The target is a cupredoxin domain-containing protein from Actinomycetes.

Target sequence: MPRRLWVAALAAGVLLSASCGRSRPAATIPAPTTEMSITAPLPPAGANQVTIDGFAFAPPTLTVPAGTTVTWTNRDEEPHTVAASDGSFHSPGMGTGATFTHTFSAPGTFDYVCSIHPMMRGTVVVTT

Starting minibinder sequence: DNNRRWELFVFFRDGGKDYVLRFSGLTKREAKRLFKDVIALMAPEYLEEVKEELRKMKSRLLMMAFEEKGLYVIMRRRR

Modelled complex:
């Protein structure tokens, strides 16, 4: 099956109906207490702030002018890091409520990840 | 409800884009079932390994990475 088709199936909730052709449509998540989000919502950015929650950086892309200090705050129970892909910054391990700051002096695009959970990606775009 | 503190996160990459599905308000049993259903759909060759890891699970968090699939699945209980 093409990957794009099952991405759409996941988004439409078809995942549960595809379970091996057994007679029961076990596809349905029980209604009133189960929630599904296809993507984490983008919170309103506090100016120059990134929140870490649900194994995600929010906003996933933050745009700031050169000279800006950006603050990351971990709101997950799990520890996370902020590690630039180019090596220009790396937080220590950040427990719940911990903050990390970095000042972006020069324009550019700065991709980063959590070094503990590498699927967690973020970007700071620094303008002139 | 105290029994509905479990979440499942499904991270996958498709067409060069990242996607995240978040399921909340699950019981432990529902989260395990959904974990297996995701694997049966997206990475069926790992299903027996996943069943064993879920059976052994004693913590509030399990992460499994299927990097060649661009797939990560996390099951956790919130406080």

Every structure and binding outcome described here is a computational prediction, and none comes from an assay.

The first design makes the substitution G70D in the binder's fourth strand, where Gly70 has no lasting contact with the target. With G70D, the predicted association seems to hold. The binder settles a little differently, but Asp70 finds no partner either, which probably explains the indifference. The starting sequence remains the running best.

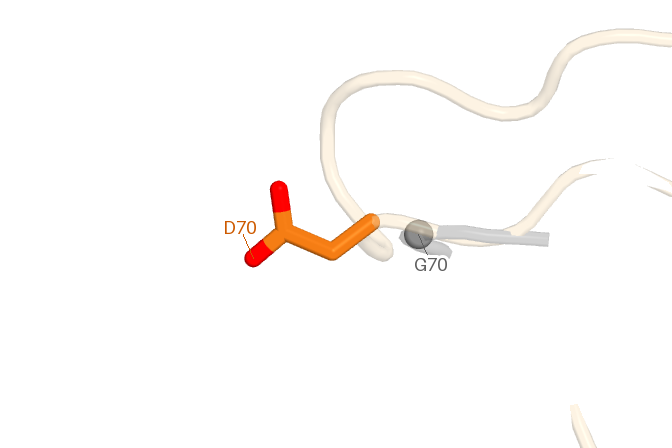
G70D, with no target residue near enough to draw; in the close-ups the old side chain is gray, the new one orange and target residues blue. These views use one predicted model apiece and draw its polar contacts as dashes; only those that persist from model to model count as bonds in the text.

R76F changes the same strand. Binder Arg76 rests against target Phe55 and Glu78 and forms salt bridges with target Asp76 and Glu78. The variant's predicted engagement with the target fades sharply, and the substitution is dropped. No reliable bound arrangement emerges, so new contacts cannot be described. Phenylalanine cannot pair with carboxylates, and the loss of positive charge beside this acidic loop is a plausible cause.

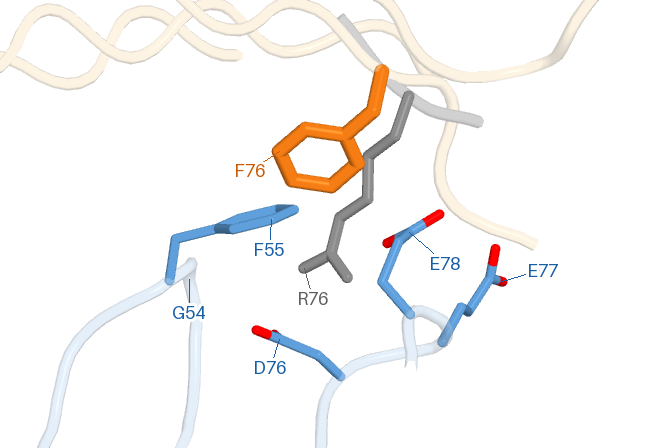
R76F with target Gly54, Phe55, Asp76, Glu77 and Glu78.

Next the binder is modified through D14F, replacing a first-strand aspartate that lies against target Arg3. Its computed affinity holds steady. The binder repositions, and Phe14 makes no persistent contact. The touch on Arg3 appears dispensable, and the running best is unchanged.

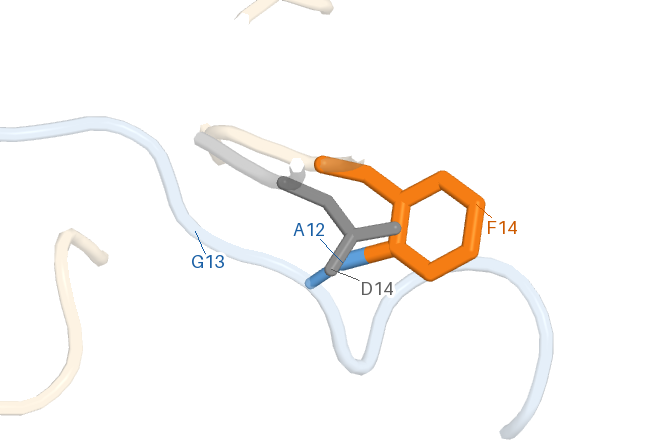
D14F with target Ala12 and Gly13, the old binder laid onto the new pose.

L21M alters the second strand, where binder Leu21 meets Leu10 in the target's N-terminal helix. The expected effect is that binding gets neither stronger nor weaker. Met21 keeps Leu10 and reaches target Ala11, while binder Asp14 loses target Arg3. One flexible hydrophobic side chain seems to serve as well as the other, and leucine stays.

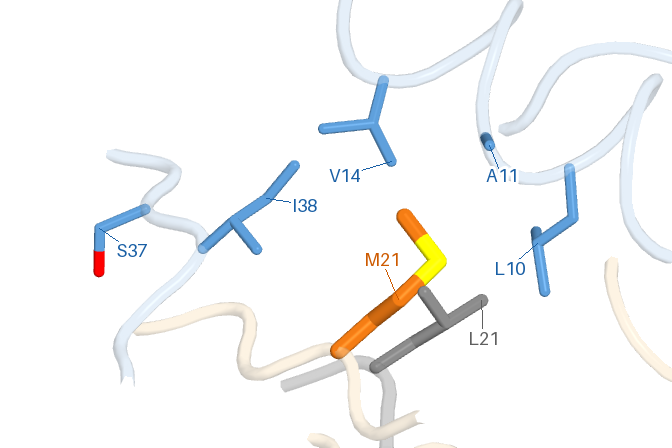
L21M with target Leu10, Ala11, Val14, Ser37 and Ile38.

R22K changes the neighboring binder residue, Arg22, which only grazes target Glu35, Asp53 and Gly54. With R22K, the modelled association seems to hold. Lys22 brushes target Glu35, Met36 and Ser37 just as lightly. The charge is preserved and neither side chain grips firmly, so there is probably little to gain or lose. Arginine is retained.

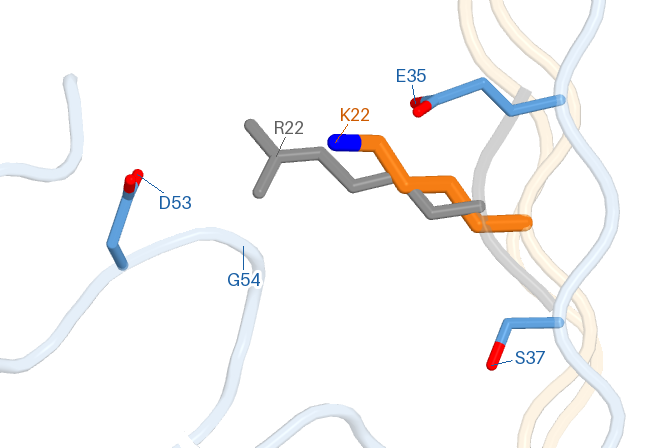
R22K with target Glu35, Ser37, Asp53 and Gly54.

L34Q falls in the binder's first helix, where Leu34 has no consistent target partner. This variant's predicted engagement remains steady. Gln34 is equally unengaged, which suggests that polarity here matters little in this arrangement. The substitution is not kept.

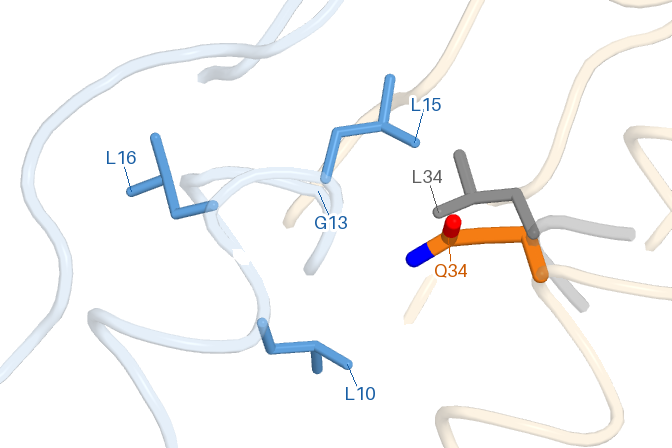
L34Q with target Leu10, Gly13, Leu15 and Leu16.

Through F9I, the binder's first strand exchanges a ring that lies on target Gly54 and Phe55 for a branched aliphatic group. Predicted affinity holds steady. Ile9 only skims those residues, but the binder adjusts: its Arg22 hydrogen bonds to the backbone of target Gly54, and its Met63 meets target Met119. Retained hydrophobic character and these new contacts may offset the looser fit. Phe9 stays.

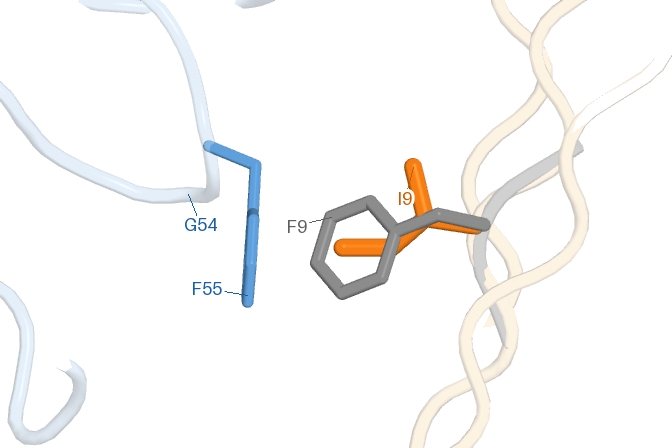
F9I with target Gly54 and Phe55, the old binder laid onto the new pose.

V20Y enlarges a second-strand residue, Val20, that makes only glancing contact with target Ser37 and Thr39. The predicted effect is that binding gets much stronger. Tyr20 hydrogen bonds to the backbone of target Gly54 and sits against target Ala56. Binder Arg22 also gains a salt bridge with target Asp53, although binder Met42 and Leu61 lose their contacts with target Trp6 and Glu78, respectively. Tyrosine probably succeeds by spanning a gap that valine cannot, bringing both a packing surface and a hydroxyl. This design becomes the running best.

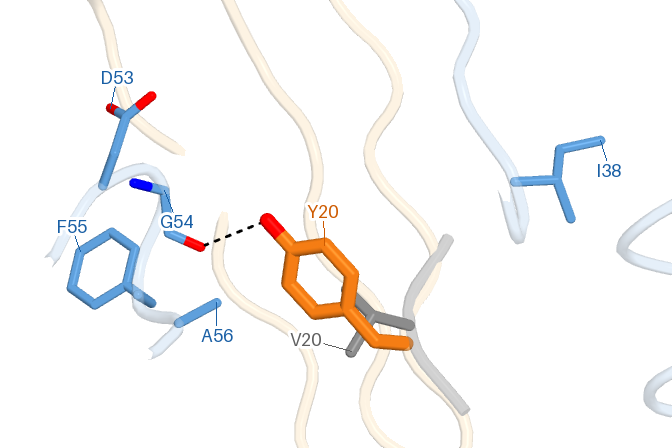
V20Y with target Ile38, Asp53, Gly54, Phe55 and Ala56.

On the V20Y background, R5K changes a binder loop residue that has no regular contact with the target. With R5K, the predicted association seems to hold. Lys5 also stays clear. Binder Val38 no longer lies against target Leu15, nor binder Arg60 against target Glu77, at no evident cost. A swap that conserves charge away from the interface would be expected to do little, and it is not adopted.

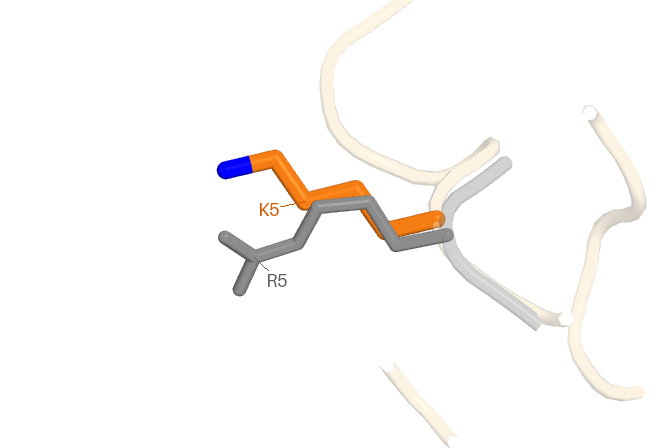
R5K, with no target residue near enough to draw.

Y19D replaces binder Tyr19, a second-strand residue resting on Val7 of the target's helix. The variant's predicted engagement fades clearly. Asp19 forms a salt bridge with target Arg4, and the complex rearranges. Binder Phe12 moves from target Val7 to Arg4, binder Leu21 leaves target Leu10 for Arg4 and Val7, and binder Val38 loses target Leu15. An added ion pair apparently fails to repay the disturbed hydrophobic packing along the helix. Tyr19 is kept.

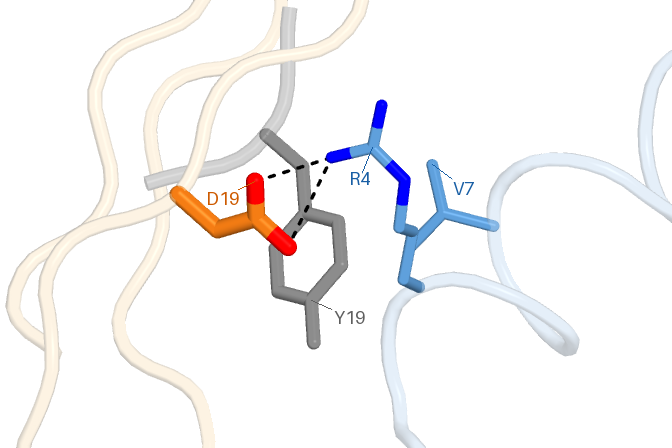
Y19D with target Arg4 and Val7.

The binder is next modified through D18N, which neutralizes a second-strand aspartate that forms a salt bridge with target Arg121. Its modelled affinity holds steady. Asn18 has only faint contact with Arg121, and binder Val38 parts from target Leu15. The salt bridge seems to contribute little, perhaps because water competes for both charges. The running best is unchanged.

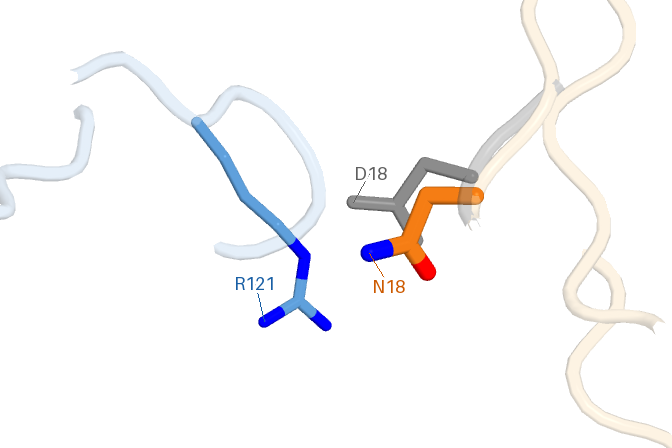
D18N with target Arg121.

D14N returns to binder Asp14, which in the running best forms a salt bridge with target Arg4. The expected effect is that binding gets neither stronger nor weaker. Asn14 has no stable partner, and as the complex adjusts, binder Phe12 and Tyr19 lose target Val7 and binder Val38 loses target Leu15. The contacts do not explain why these losses are tolerated, though the result agrees with D14F that the acid is optional. Asp14 stays.

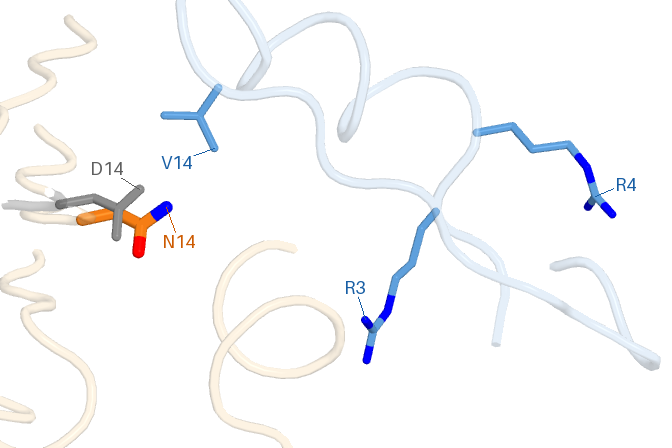
D14N with target Arg3, Arg4 and Val14.

L21M is now tested alongside Tyr20, with binder Leu21 touching target Leu10 and Ala11. With L21M, the computed association again seems to hold. In a somewhat altered arrangement, Met21 contacts target Leu10 and Met36, and binder Val38 loses target Leu15. Both residues cover Leu10 on both backgrounds, which may be all this position needs. Leucine is retained.

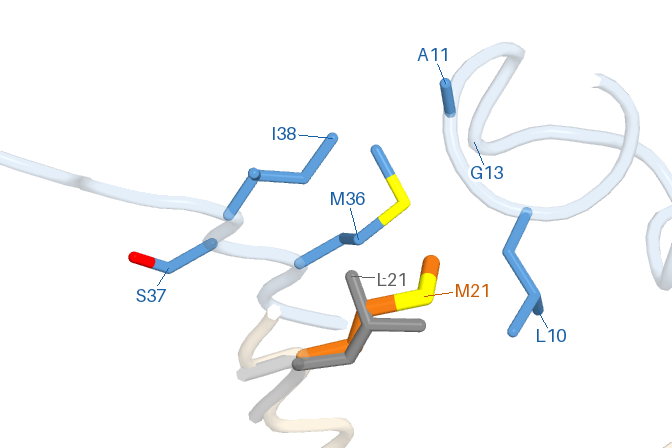
L21M with target Leu10, Ala11, Gly13, Met36, Ser37 and Ile38.

L34F places a ring in the first helix, where binder Leu34 now leans on target Leu15. The variant's predicted engagement remains steady. Phe34 contacts target Val14 instead. Binder Tyr20 adds a backbone-to-backbone hydrogen bond with target Ser37, and binder Met42 regains target Trp6, while binder Val38 loses Leu15. This looks like an even trade at a position that also tolerated glutamine, and it is not carried forward.

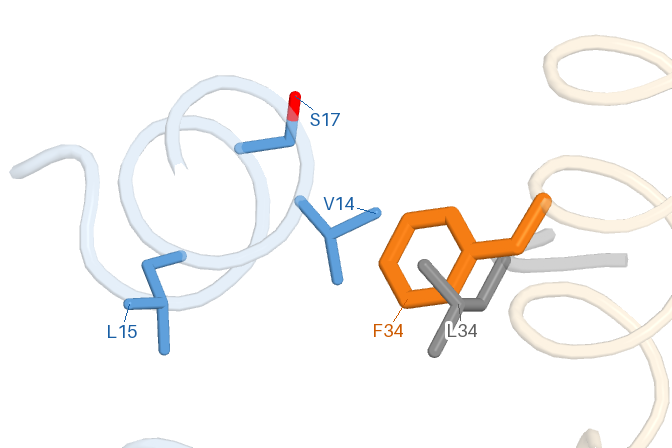
L34F with target Val14, Leu15 and Ser17.

Through D37F, the same binder helix is modified one turn along, where Asp37 just brushes target Leu15. Predicted affinity rises clearly. Phe37 lies against target Leu10 and Val14, and the complex resettles so that binder Phe23 and Leu34 also meet Val14. Binder Val38 and Met42 give up target Leu15 and Leu10, respectively. Replacing a charge with a ring beside this nonpolar helix probably consolidates a hydrophobic cluster. The design with V20Y and D37F becomes the running best.

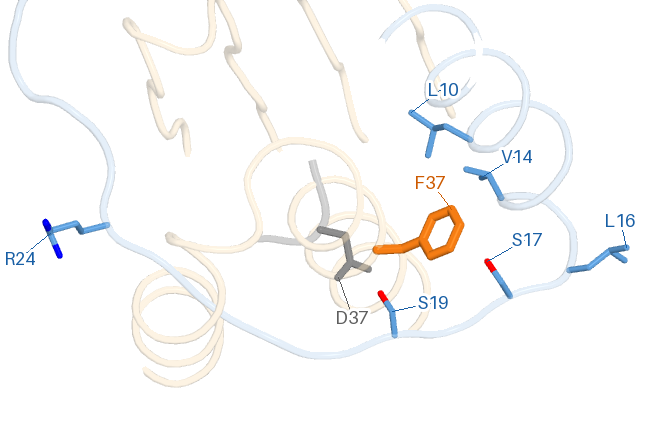
D37F with target Leu10, Val14, Leu16, Ser17, Ser19 and Arg24.

F9Q puts a polar amide in place of binder Phe9, which still covers target Gly54 and Phe55. The predicted effect is that binding gets much weaker. Gln9 touches Gly54 and hydrogen bonds to its backbone, but leaves Phe55. The binder moves, and its Tyr20 loses both the Gly54 hydrogen bond and the contact with target Ala56. Binder Phe37, Leu61 and Met63 pick up target Ile29, Glu78 and His117, respectively, without making up the difference. Since isoleucine was tolerated earlier, the likely problem is lost hydrophobic character. Phe9 is kept.

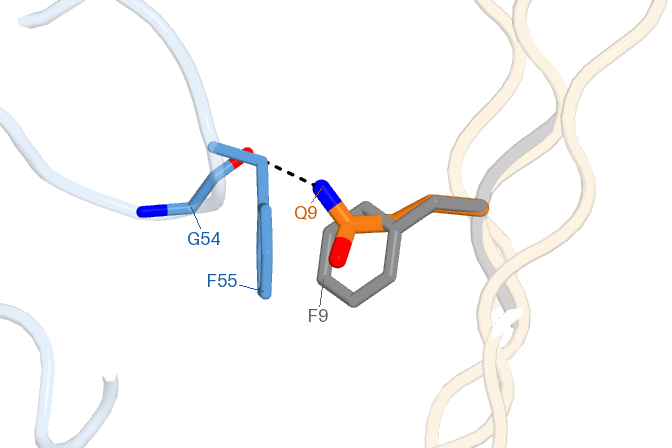
F9Q with target Gly54 and Phe55, the old binder laid onto the new pose.

Y46Q lies in the binder's second helix, where Tyr46 has no sustained contact with the target. With Y46Q, the predicted association seems to hold. The binder's placement changes, but Gln46 likewise finds no partner, so this position probably sits outside the interface. The running best stands.

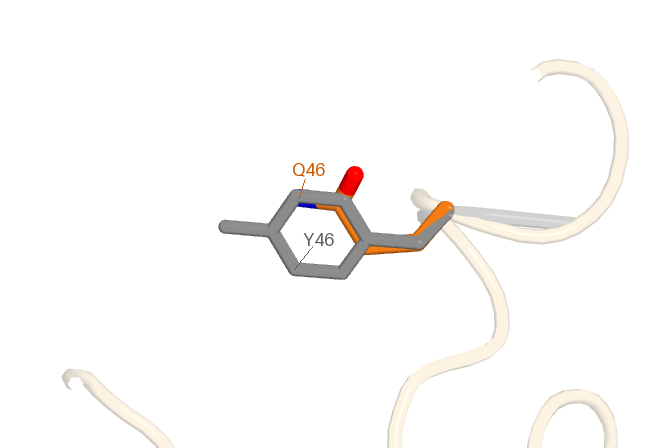
Y46Q, the old binder laid onto the new pose, with no target residue near enough to draw.

F9G removes the binder side chain that lies on target Gly54 and Phe55. The variant's predicted engagement fades steeply. Gly9 keeps no dependable contact, and in the rearranged complex binder Met42 takes over target Leu10 from binder Phe37. Glycine offers no hydrophobic bulk and may also loosen the strand. Together with the isoleucine and glutamine results, this suggests that position 9 needs a sizable nonpolar group. The substitution is discarded.

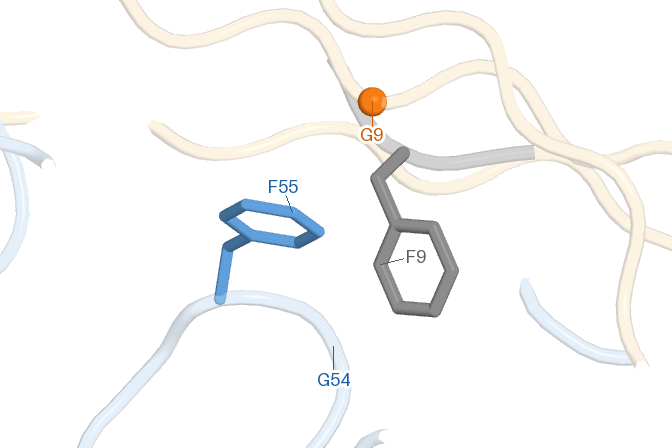
F9G with target Gly54 and Phe55.

Through E67H, the binder is modified at a loop glutamate that has no settled contact with the target. Its computed affinity holds steady. His67 is also unengaged, though the binder moves and its Asp14 loses target Arg3. Neither change seems to reach anything essential, and Glu67 stays.

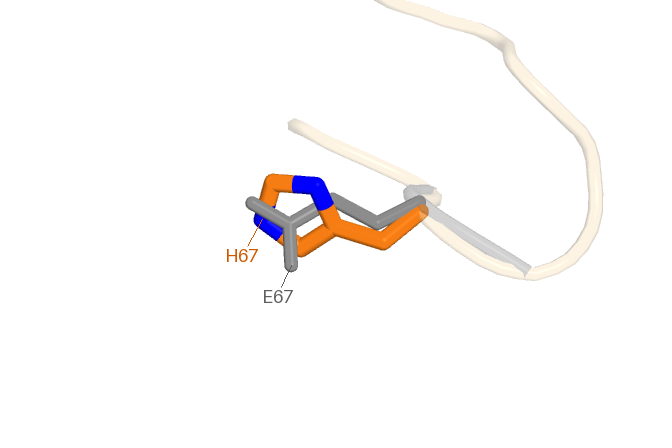
E67H, the old binder laid onto the new pose, with no target residue near enough to draw.

The best design overall carries V20Y and D37F. It is predicted to bind much more strongly than the starting design, with a confidently modelled interface.

Final sequence: DNNRRWELFVFFRDGGKDYYLRFSGLTKREAKRLFKFVIALMAPEYLEEVKEELRKMKSRLLMMAFEEKGLYVIMRRRR

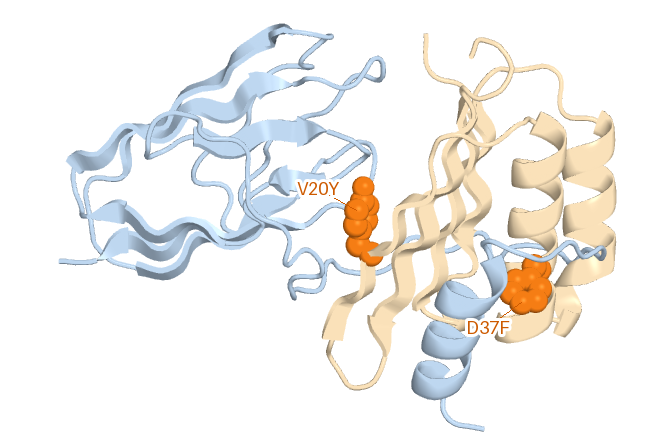
The whole final complex, with the target pale blue, the binder pale orange and the side chains that differ from the start as orange spheres.

The predictions favor a binder that covers the target's Gly54–Phe55 loop with nonpolar side chains. Binder position 9 needs hydrophobic bulk: phenylalanine serves, and isoleucine was tolerated on the starting background. Tyrosine at binder position 20 adds a hydrogen bond to the Gly54 backbone and packing against target Ala56. Binder Phe11, Met63, Tyr72 and Ile74 extend the cover over target Phe55 and Met119, though they were not varied.

Along the target's N-terminal helix, the predictions favor hydrophobic contact with Val7, Leu10 and Val14, with phenylalanine at binder position 37, leucine or methionine at 21, and tyrosine over aspartate at 19. At the acidic loop, they favor keeping binder Arg76 paired with target Asp76 and Glu78, whereas the salt bridges from binder Asp14 and Asp18 each appear optional. The substitutions to avoid are those that make position 9 polar or tiny, replace Arg76 with a neutral ring, or trade packing on the helix for an ion pair.